# Fitting a helical minibinder to archaeal Rpo11

The binding site on Rpo11, a subunit of archaeal DNA-directed RNA polymerase, mixes hydrophobic side chains with charged and polar ones on a largely helical surface. A binder must cover the greasy patches while leaving nearby charges either paired or exposed to water.

Target sequence: MELNIIKEEKDMLQVELVGETHTLANILKEELYEDPKVKGAAYVKEDSLTSNPRIVIRTSGKKPMTALKDAAKRIQKQTDDFVSKFERAN

Starting binder, with 66 residues in three helices: NEELLAMLERFNRKYGRDDEEFREKLEKYIAAFREGTDGEVKEEAGRHLASIRDKAADVVDRRDNQ

The two are predicted to dock like this:
């Protein structure tokens, strides 16, 4: 998967998830809301059915890219916990 | 495994709320683990969550490499 930065400002980041579905974008958006320094996270879809999903992130007191990486770390841990236990049990 | 089922239920509550397609998949996985049947659906759940894990890891690592 590839992240493409569409726009970056001091407290705002718009990224494109190249080759991804809305599912990953929504998971990241929901996890971003867990961070108290994230003031807004929105899923943005172009009109085209073939467009990649985009996320707009607004923060205060933390860089938006840092907030995105922190959210991704939490997702990674939760999913790895599942996969590790699944592989051990099965 | 009760632990795996509980994890899927948390994922569904948290990530399935605004994503009908993902919610339907998670509900299918939950049913397979709850009933202890349909080994192919259980394997699908494992592959799906592993895919999400690997994509999340790419996000964590990509800033410094791009």
């Amino acid at each position: 998967m590839e992240l493409n930065i569409i726009k970056e400002e001091k407290d705002m980041l718009q990224v494109e998830l190249v080759g991804e579905t809305h599912t990953l974008a929504n998971i990241l958006k929901e996890e971003l809301y867990e961070d108290p320094k994230v003031k807004g996270a929105a899923y943005v879809k172009e009109d085209s059915l073939t467009s990649n999903p985009r996320i707009v992130i607004r923060t205060s007191g933390k860089k938006p890219m840092t907030a995105l990486k922190d959210a991704a770390k939490r997702i990674q841990k939760q999913t790895d916990d599942f996969v590790s236990k699944f592989e051990r049990a099965n | 495994n009760e632990e795996l089922l509980a994890m899927l239920e948390r994922f569904n509550r948290k990530y399935g709320r605004d994503d009908e397609e993902f919610r339907e998949k998670l509900e299918k996985y939950i049913a397979a683990f709850r009933e202890g049947t349909d080994g192919e659906v259980k394997e699908e759940a494992g592959r799906h969550l592993a895919s999400i894990r690997d994509k999340a890891a790419d996000v964590v690592d990509r800033r410094d490499n791009q």

The structures and binding outcomes described here were all computed, and none was measured. Each trial made one or two replacements in the template, meaning the best binder up to that point, and was compared with it.

## Trial 1: Phe11→Met

Phe11→Met, in the first helix, was predicted to be tolerated. The ring had rested against target Gln78, Thr79 and Phe82, whereas methionine reached only Gln78 and Thr79. A flexible hydrophobic chain apparently sufficed, but the template kept phenylalanine.

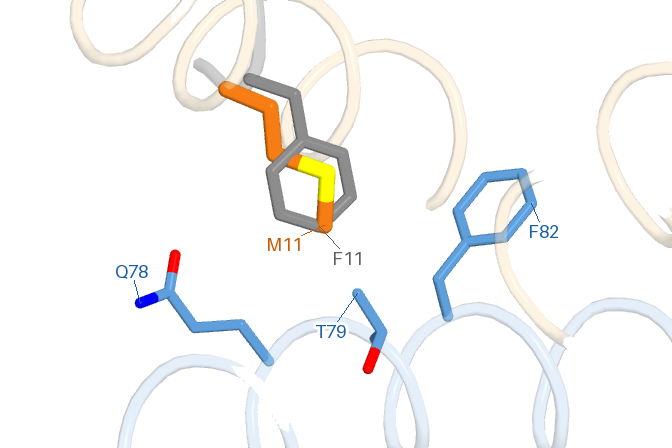
Phe11→Met beside target Gln78, Thr79 and Phe82, with the old side chain gray, the new one orange and target residues blue. The close-ups each come from a single predicted structure, whose polar contacts are dashed; only those that persist from model to model count as bonds in the text.

## Trial 2: Ala56→Lys

Ala56→Lys, in the third helix, was predicted to diminish binding severely. Alanine had sat against target Ile75 and Gln76, and the lysine variant could not be placed reliably on the target. A long, charged chain probably could not fit where a methyl group had. Alanine stayed.

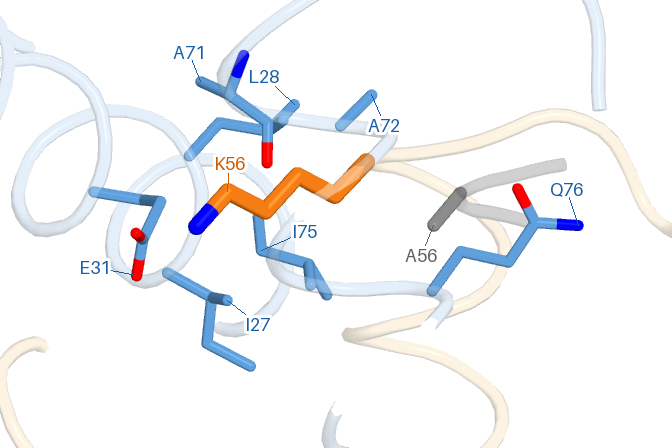
Ala56→Lys, with the variant laid onto the earlier design's pose, near target Ile27, Glu31, Ala72, Ile75 and Gln76.

## Trial 3: Glu43→Lys and Leu49→Met

With Glu43→Lys and Leu49→Met in the third helix, predicted binding was essentially unchanged. Glutamate had leaned on target Phe86, which lysine only grazed. Methionine kept leucine's contact with target Phe82 but gave up Thr79. These contacts seemed dispensable, though neither replacement was adopted.

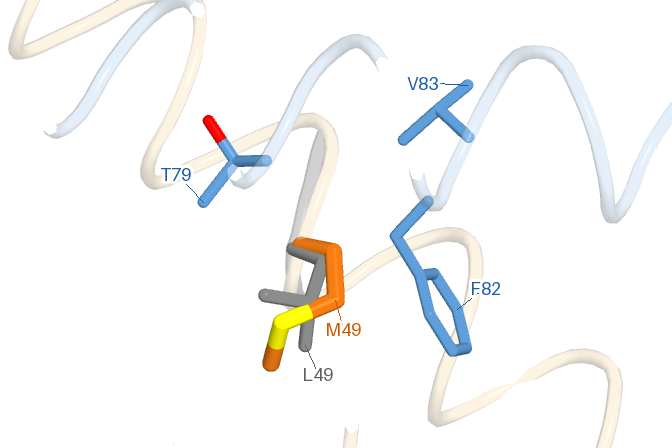
Leu49→Met beside target Thr79, Phe82 and Val83.

## Trial 4: Leu49→Ile

The predicted effect of Leu49→Ile was neutral. Isoleucine preserved the contacts with target Thr79 and Phe82 and added Val83. The position appeared to accept several similarly sized hydrophobic chains, and the extra contact brought no evident gain. Leucine remained.

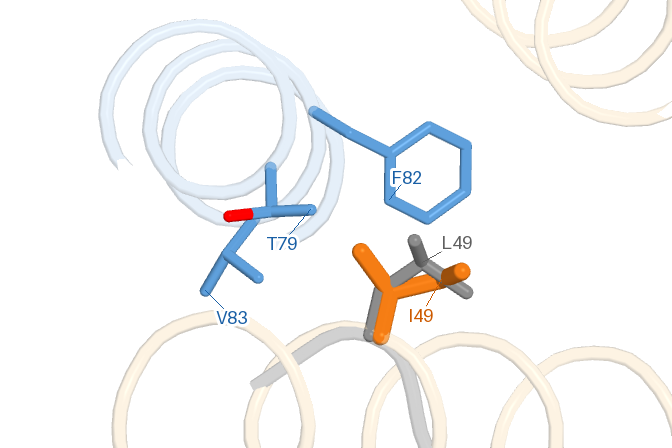
Leu49→Ile with target Thr79, Phe82 and Val83.

## Trial 5: Leu8→Ser

For Leu8→Ser, in the first helix, the predicted effect was strongly negative. Leucine had pressed against target Phe82, which serine scarcely reached. Binder Ala50 also lost contact with target Val83. A small polar group likely left the aromatic ring poorly covered and may have loosened the binder's own core. The template retained leucine.

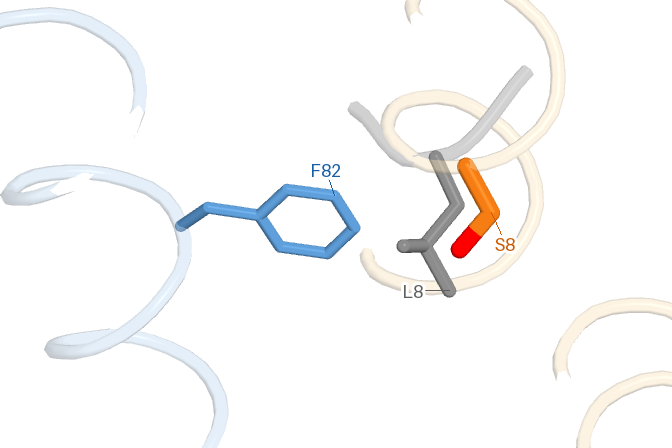
Leu8→Ser next to target Phe82.

## Trial 6: Gly46→Tyr and Arg63→Leu

Together, Gly46→Tyr and Arg63→Leu were predicted to boost binding. Both sat in the third helix, where the original residues had made only glancing contact with the target. Tyrosine lay across target Val83, Phe86 and Glu87 and hydrogen-bonded to Glu87. Leucine, in place of an arginine near the similarly charged target Lys69, nestled among target Leu3, Met65, Leu68 and Lys69.

Each plausibly buried more hydrophobic surface, and replacing glycine may have steadied the helix, but their contributions were not separated. Both entered the template.

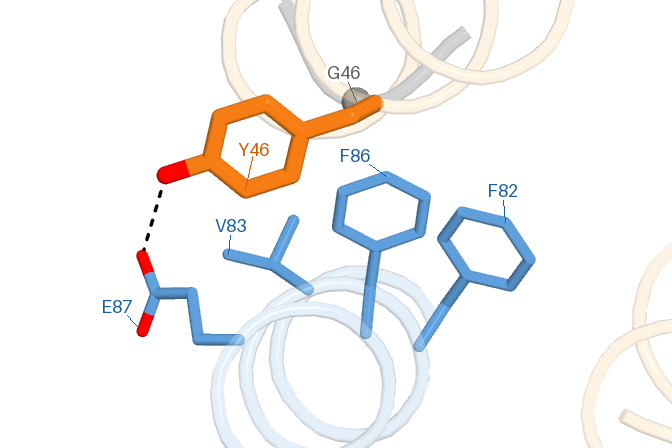
Gly46→Tyr beside target Phe82, Val83, Phe86 and Glu87.

## Trial 7: Leu4→Ser and Met7→Trp

Predicted binding was reduced by Leu4→Ser with Met7→Trp, both in the first helix. Serine largely relinquished leucine's contacts with target Phe82, Lys85 and Phe86. Tryptophan traded methionine's contacts with target Asp81 and Lys85 for Gln78 and Thr79, keeping Phe82 and hydrogen-bonding to the Gln78 backbone. Binder Glu3 lost its salt bridge to target Lys85. Either lost hydrophobic cover or added bulk could have been responsible, and the pair was dropped.

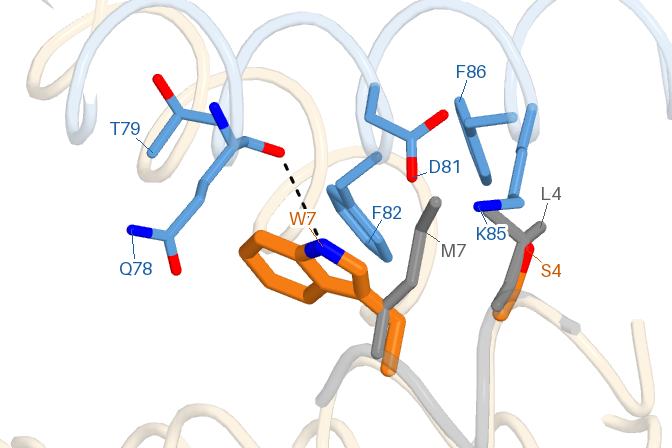
Leu4→Ser and Met7→Trp near target Gln78, Asp81, Phe82, Lys85 and Phe86.

## Trial 8: Arg62→Lys and Asp64→Ser

Arg62→Lys and Asp64→Ser, late in the third helix, were predicted to be tolerated. Lysine still touched target Leu3 but lacked arginine's hydrogen bond to the target Met1 backbone. Serine gave up aspartate's salt bridge with target Lys69. Such peripheral polar interactions may be worth little because water competes for them. The template stayed as it was.

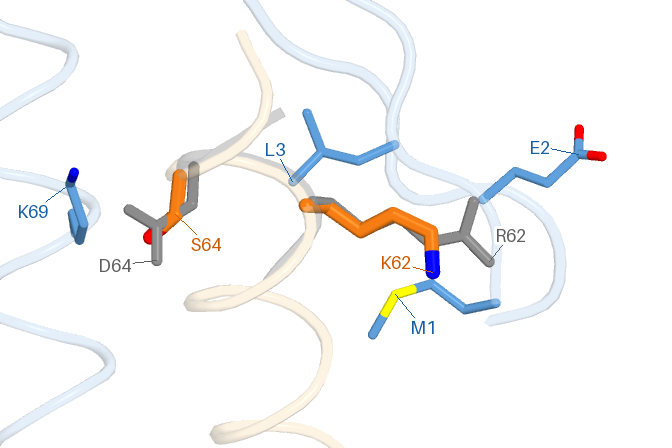
Arg62→Lys and Asp64→Ser with target Met1, Leu3 and Lys69.

## Trial 9: Lys42→Arg and Tyr46→Phe

Combining Lys42→Arg with Tyr46→Phe left predicted binding about the same. In the third helix, arginine merely brushed target Phe86, as lysine had. Phenylalanine covered target Val83, Phe86 and Glu87 without the hydrogen bond to Glu87, suggesting that tyrosine's hydroxyl was not essential. Neither was carried forward.

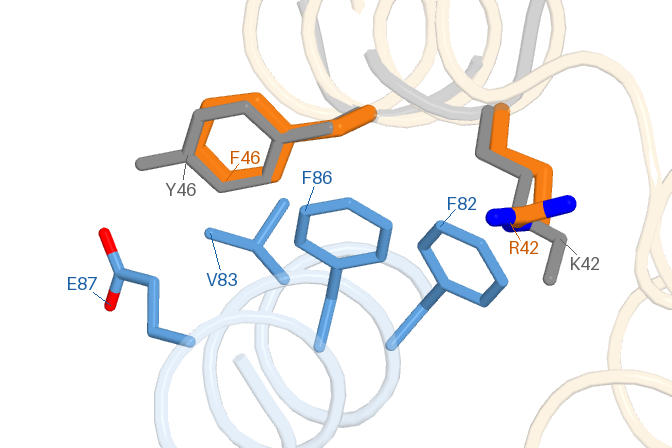
Lys42→Arg and Tyr46→Phe near target Val83, Phe86 and Glu87.

## Trial 10: Lys42→Arg

Alone, Lys42→Arg had no appreciable predicted effect. Both positively charged chains stayed at the fringe of target Phe86, so the previous trial was unlikely to have concealed two opposing effects. Lysine was kept.

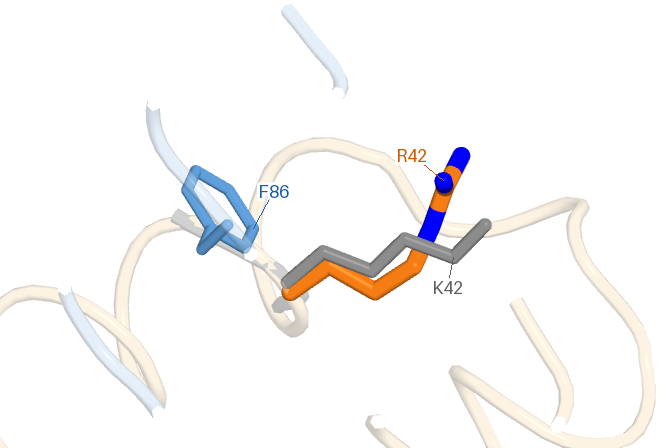
Lys42→Arg beside target Phe86.

## Trial 11: Tyr46→Trp

Tyr46→Trp was predicted to be tolerated. The indole reproduced tyrosine's contacts with target Val83, Phe86 and Glu87, including a hydrogen bond to Glu87. There seemed to be room for a larger ring but no reward for it, and tyrosine stayed.

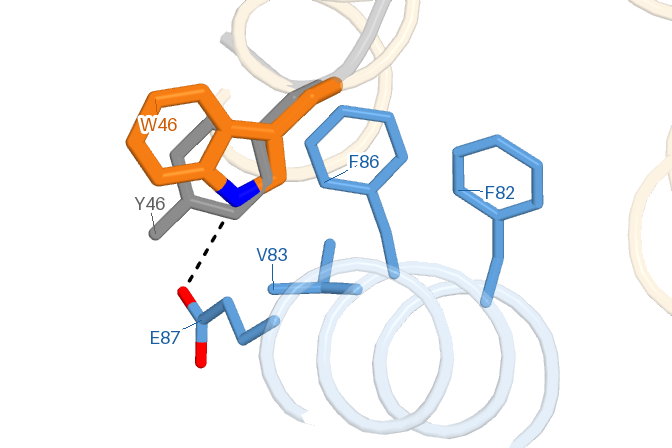
Tyr46→Trp against target Val83, Phe86 and Glu87.

## Trial 12: Tyr15→Phe and Tyr46→Lys

Under Tyr15→Phe and Tyr46→Lys, predicted binding held steady. In the first helix, phenylalanine kept the contacts with target Ile27 and Glu30 and the backbone hydrogen bond to Asn26, but lost the hydrogen bond to Glu31. Lysine lay along target Val83 and Phe86 without engaging Glu87. Its aliphatic stem may have substituted for the ring, so aromaticity at position 46 looked optional. The template kept both tyrosines.

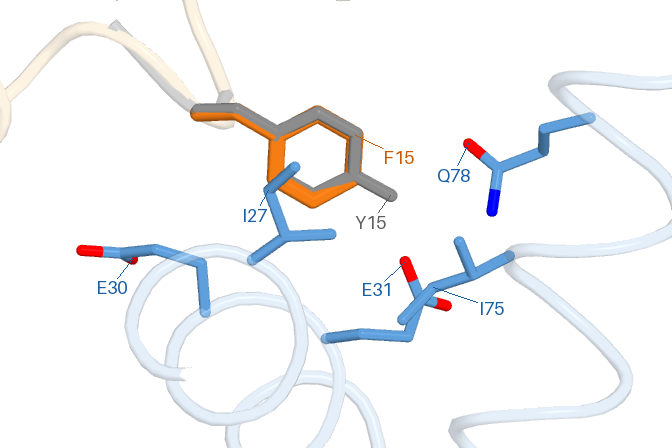
Tyr15→Phe near target Ile27, Glu30 and Glu31.

## Trial 13: Lys42→Trp

The predicted effect of Lys42→Trp was negligible. Tryptophan made fuller contact with target Phe86 than lysine had, while binder Phe33 lost target Phe82 and binder Val60 lost target Lys69. The gain may have been offset, or simply too peripheral to matter. It was not adopted.

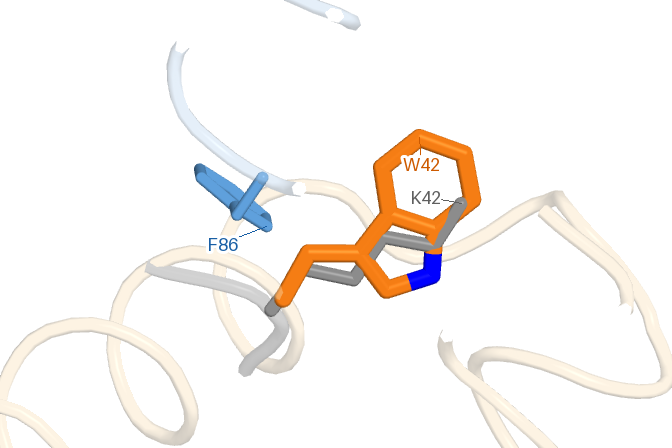
Lys42→Trp next to target Phe86.

## Trial 14: Ala57→Lys

Ala57→Lys, in the third helix, left predicted binding unchanged. Both residues touched target Gln76. Unlike neighboring position 56, this one probably let a long chain escape toward solvent, as successive helical residues point about 100 degrees apart. Alanine remained.

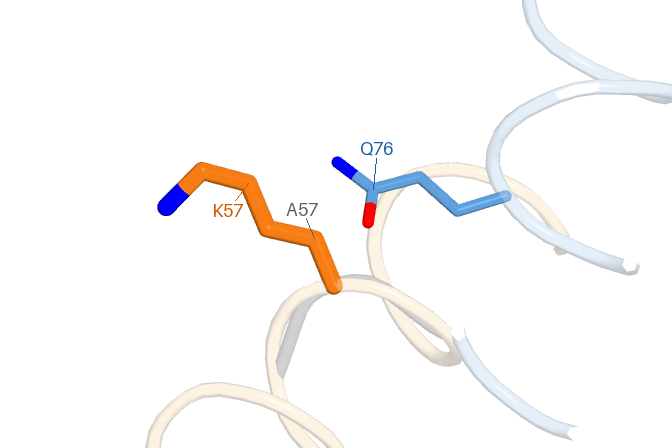
Ala57→Lys beside target Gln76.

## Trial 15: Met7→Phe

Met7→Phe was predicted to be tolerated. The ring kept target Phe82 and exchanged Asp81 and Lys85 for Gln78, while binder Phe11 withdrew from target Gln78 and Phe82. One phenylalanine seemed to take over from the other without net benefit, so methionine stayed.

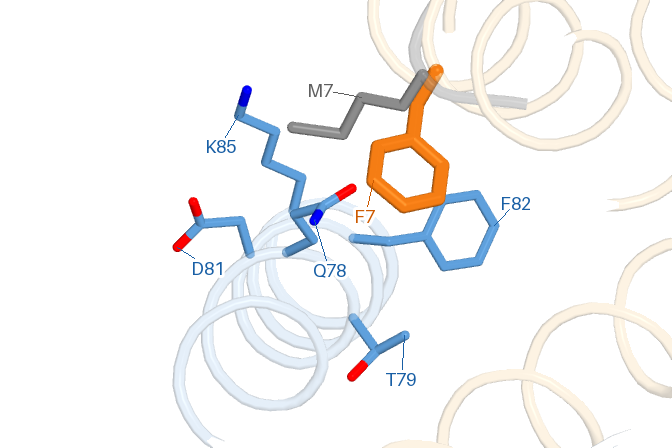
Met7→Phe among target Gln78, Asp81, Phe82 and Lys85.

## Trial 16: His48→Phe

His48→Phe, in the third helix, was predicted to be advantageous. Histidine had made no persistent contact with the target, whereas phenylalanine settled against target Thr23, which binder Phe22 ceased to touch. Binder Lys14 also gained a hydrogen bond to target Gln78. The less polar ring may have covered the threonine's methyl group better, although this exchange of contacts does not fully explain the gain. Phe48 joined the template.

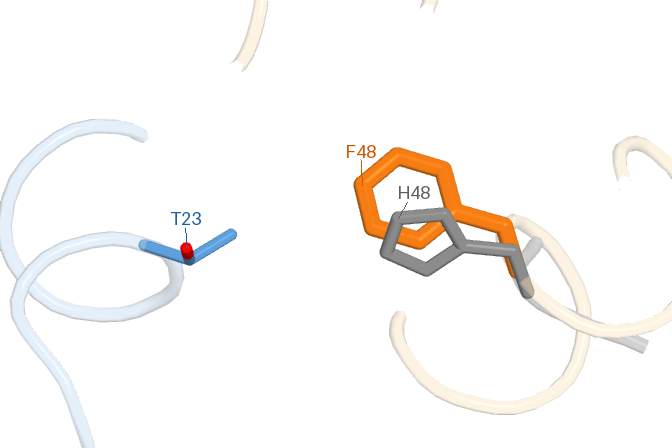
His48→Phe beside target Thr23.

## Trial 17: Met7→Tyr and Asp18→Met

Predicted binding was sharply reduced with Met7→Tyr and Asp18→Met. Tyrosine retained only target Phe82, and binder Phe11 lost target Gln78 and Phe82. In the loop after the first helix, aspartate had formed a salt bridge with target Lys29, despite lying near the similarly charged Glu30. Methionine found no lasting partner there.

Phe11 had lost the same contacts in the tolerated Met7→Phe variant, so the missing salt bridge, an altered loop or the added hydroxyl were likelier causes. These could not be distinguished, and both replacements were discarded.

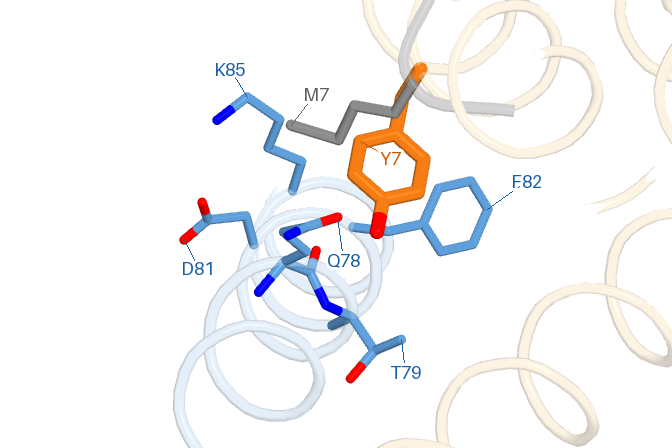
Met7→Tyr near target Gln78, Asp81, Phe82 and Lys85.

## Trial 18: Ile52→His and Lys55→Leu

Ile52→His and Lys55→Leu, in the third helix, were predicted to be damaging. Histidine kept target Ile27 but swapped Thr79 for Thr23, which binder Phe48 no longer reached. Leucine still touched target Glu20 and Leu24 but could not form lysine's salt bridge to Glu20. A polar ring in a hydrophobic spot and an unpaired target charge were both plausible costs. Neither replacement was kept.

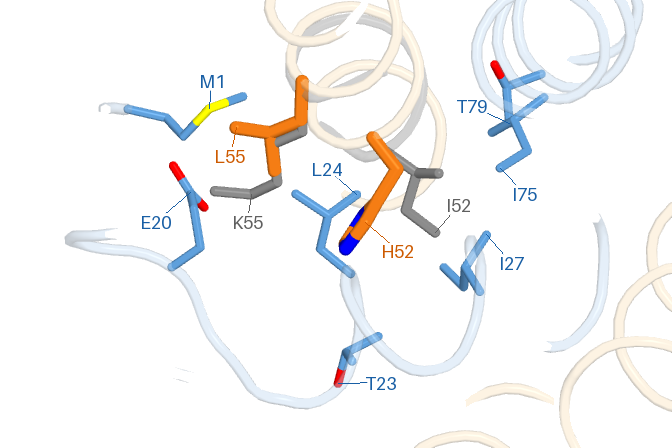
Ile52→His and Lys55→Leu with target Glu20, Thr23, Leu24, Ile27 and Thr79.

## Trial 19: Asp58→Val

Asp58→Val, in the third helix, had little predicted effect. Valine stayed against target Met1 but lost aspartate's hydrogen bond to its backbone. Binder Arg62 moved its own hydrogen bond from the backbone of target Met1 to that of Leu3, suggesting an adaptable edge. Aspartate was retained.

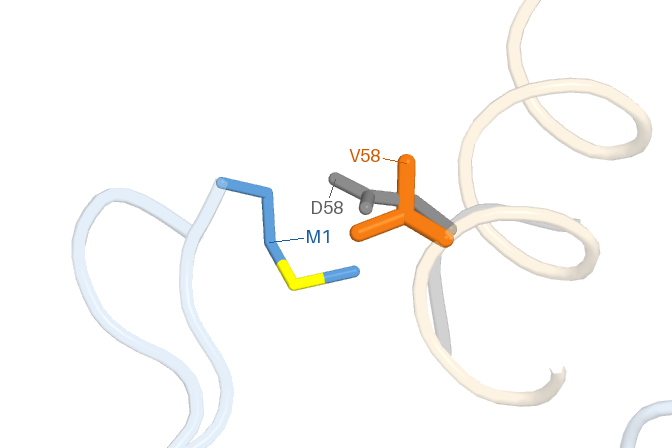
Asp58→Val next to target Met1.

## The resulting design and what the target favors

The best design carried Gly46→Tyr, His48→Phe and Arg63→Leu. It was predicted to bind far better than the starting binder, through a confidently modelled interface.

Final sequence: NEELLAMLERFNRKYGRDDEEFREKLEKYIAAFREGTDGEVKEEAYRFLASIRDKAADVVDRLDNQ

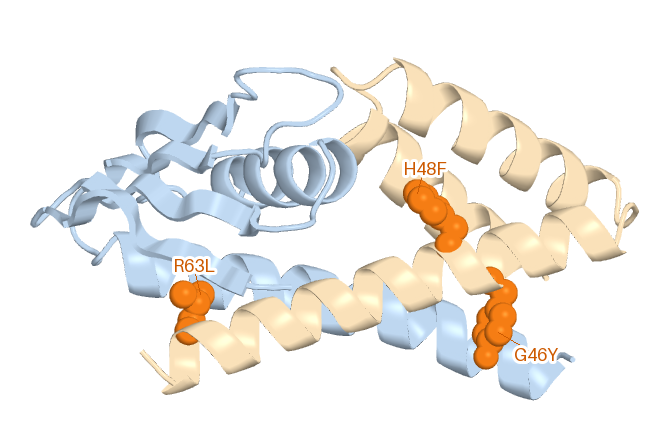
The whole final complex, with the target pale blue, the binder pale orange and side chains that differ from the start as orange spheres.

The predictions favored hydrophobic cover over target Phe82 and Phe86, supplied by binder residues including Leu4, Met7, Leu8, Phe11, Phe33 and Leu49. Leu8 showed the clearest need for nonpolar bulk, while positions 11 and 49 accepted other hydrophobic chains. Along the third helix, they favored a small residue at 56, phenylalanine at 48 over target Thr23, and a substantial side chain at 46 together with leucine at 63, beside target Leu3, Met65 and Leu68.

Paired trials gave less certain support for keeping Leu4, Ile52 and the salt bridges from binder Asp18 to target Lys29 and binder Lys55 to target Glu20. Positions 42, 43, 57, 58, 62 and 64 tolerated the replacements tried. Above all, the predictions argued against a long, charged chain at position 56 and against small polar residues in the hydrophobic cover of target Phe82.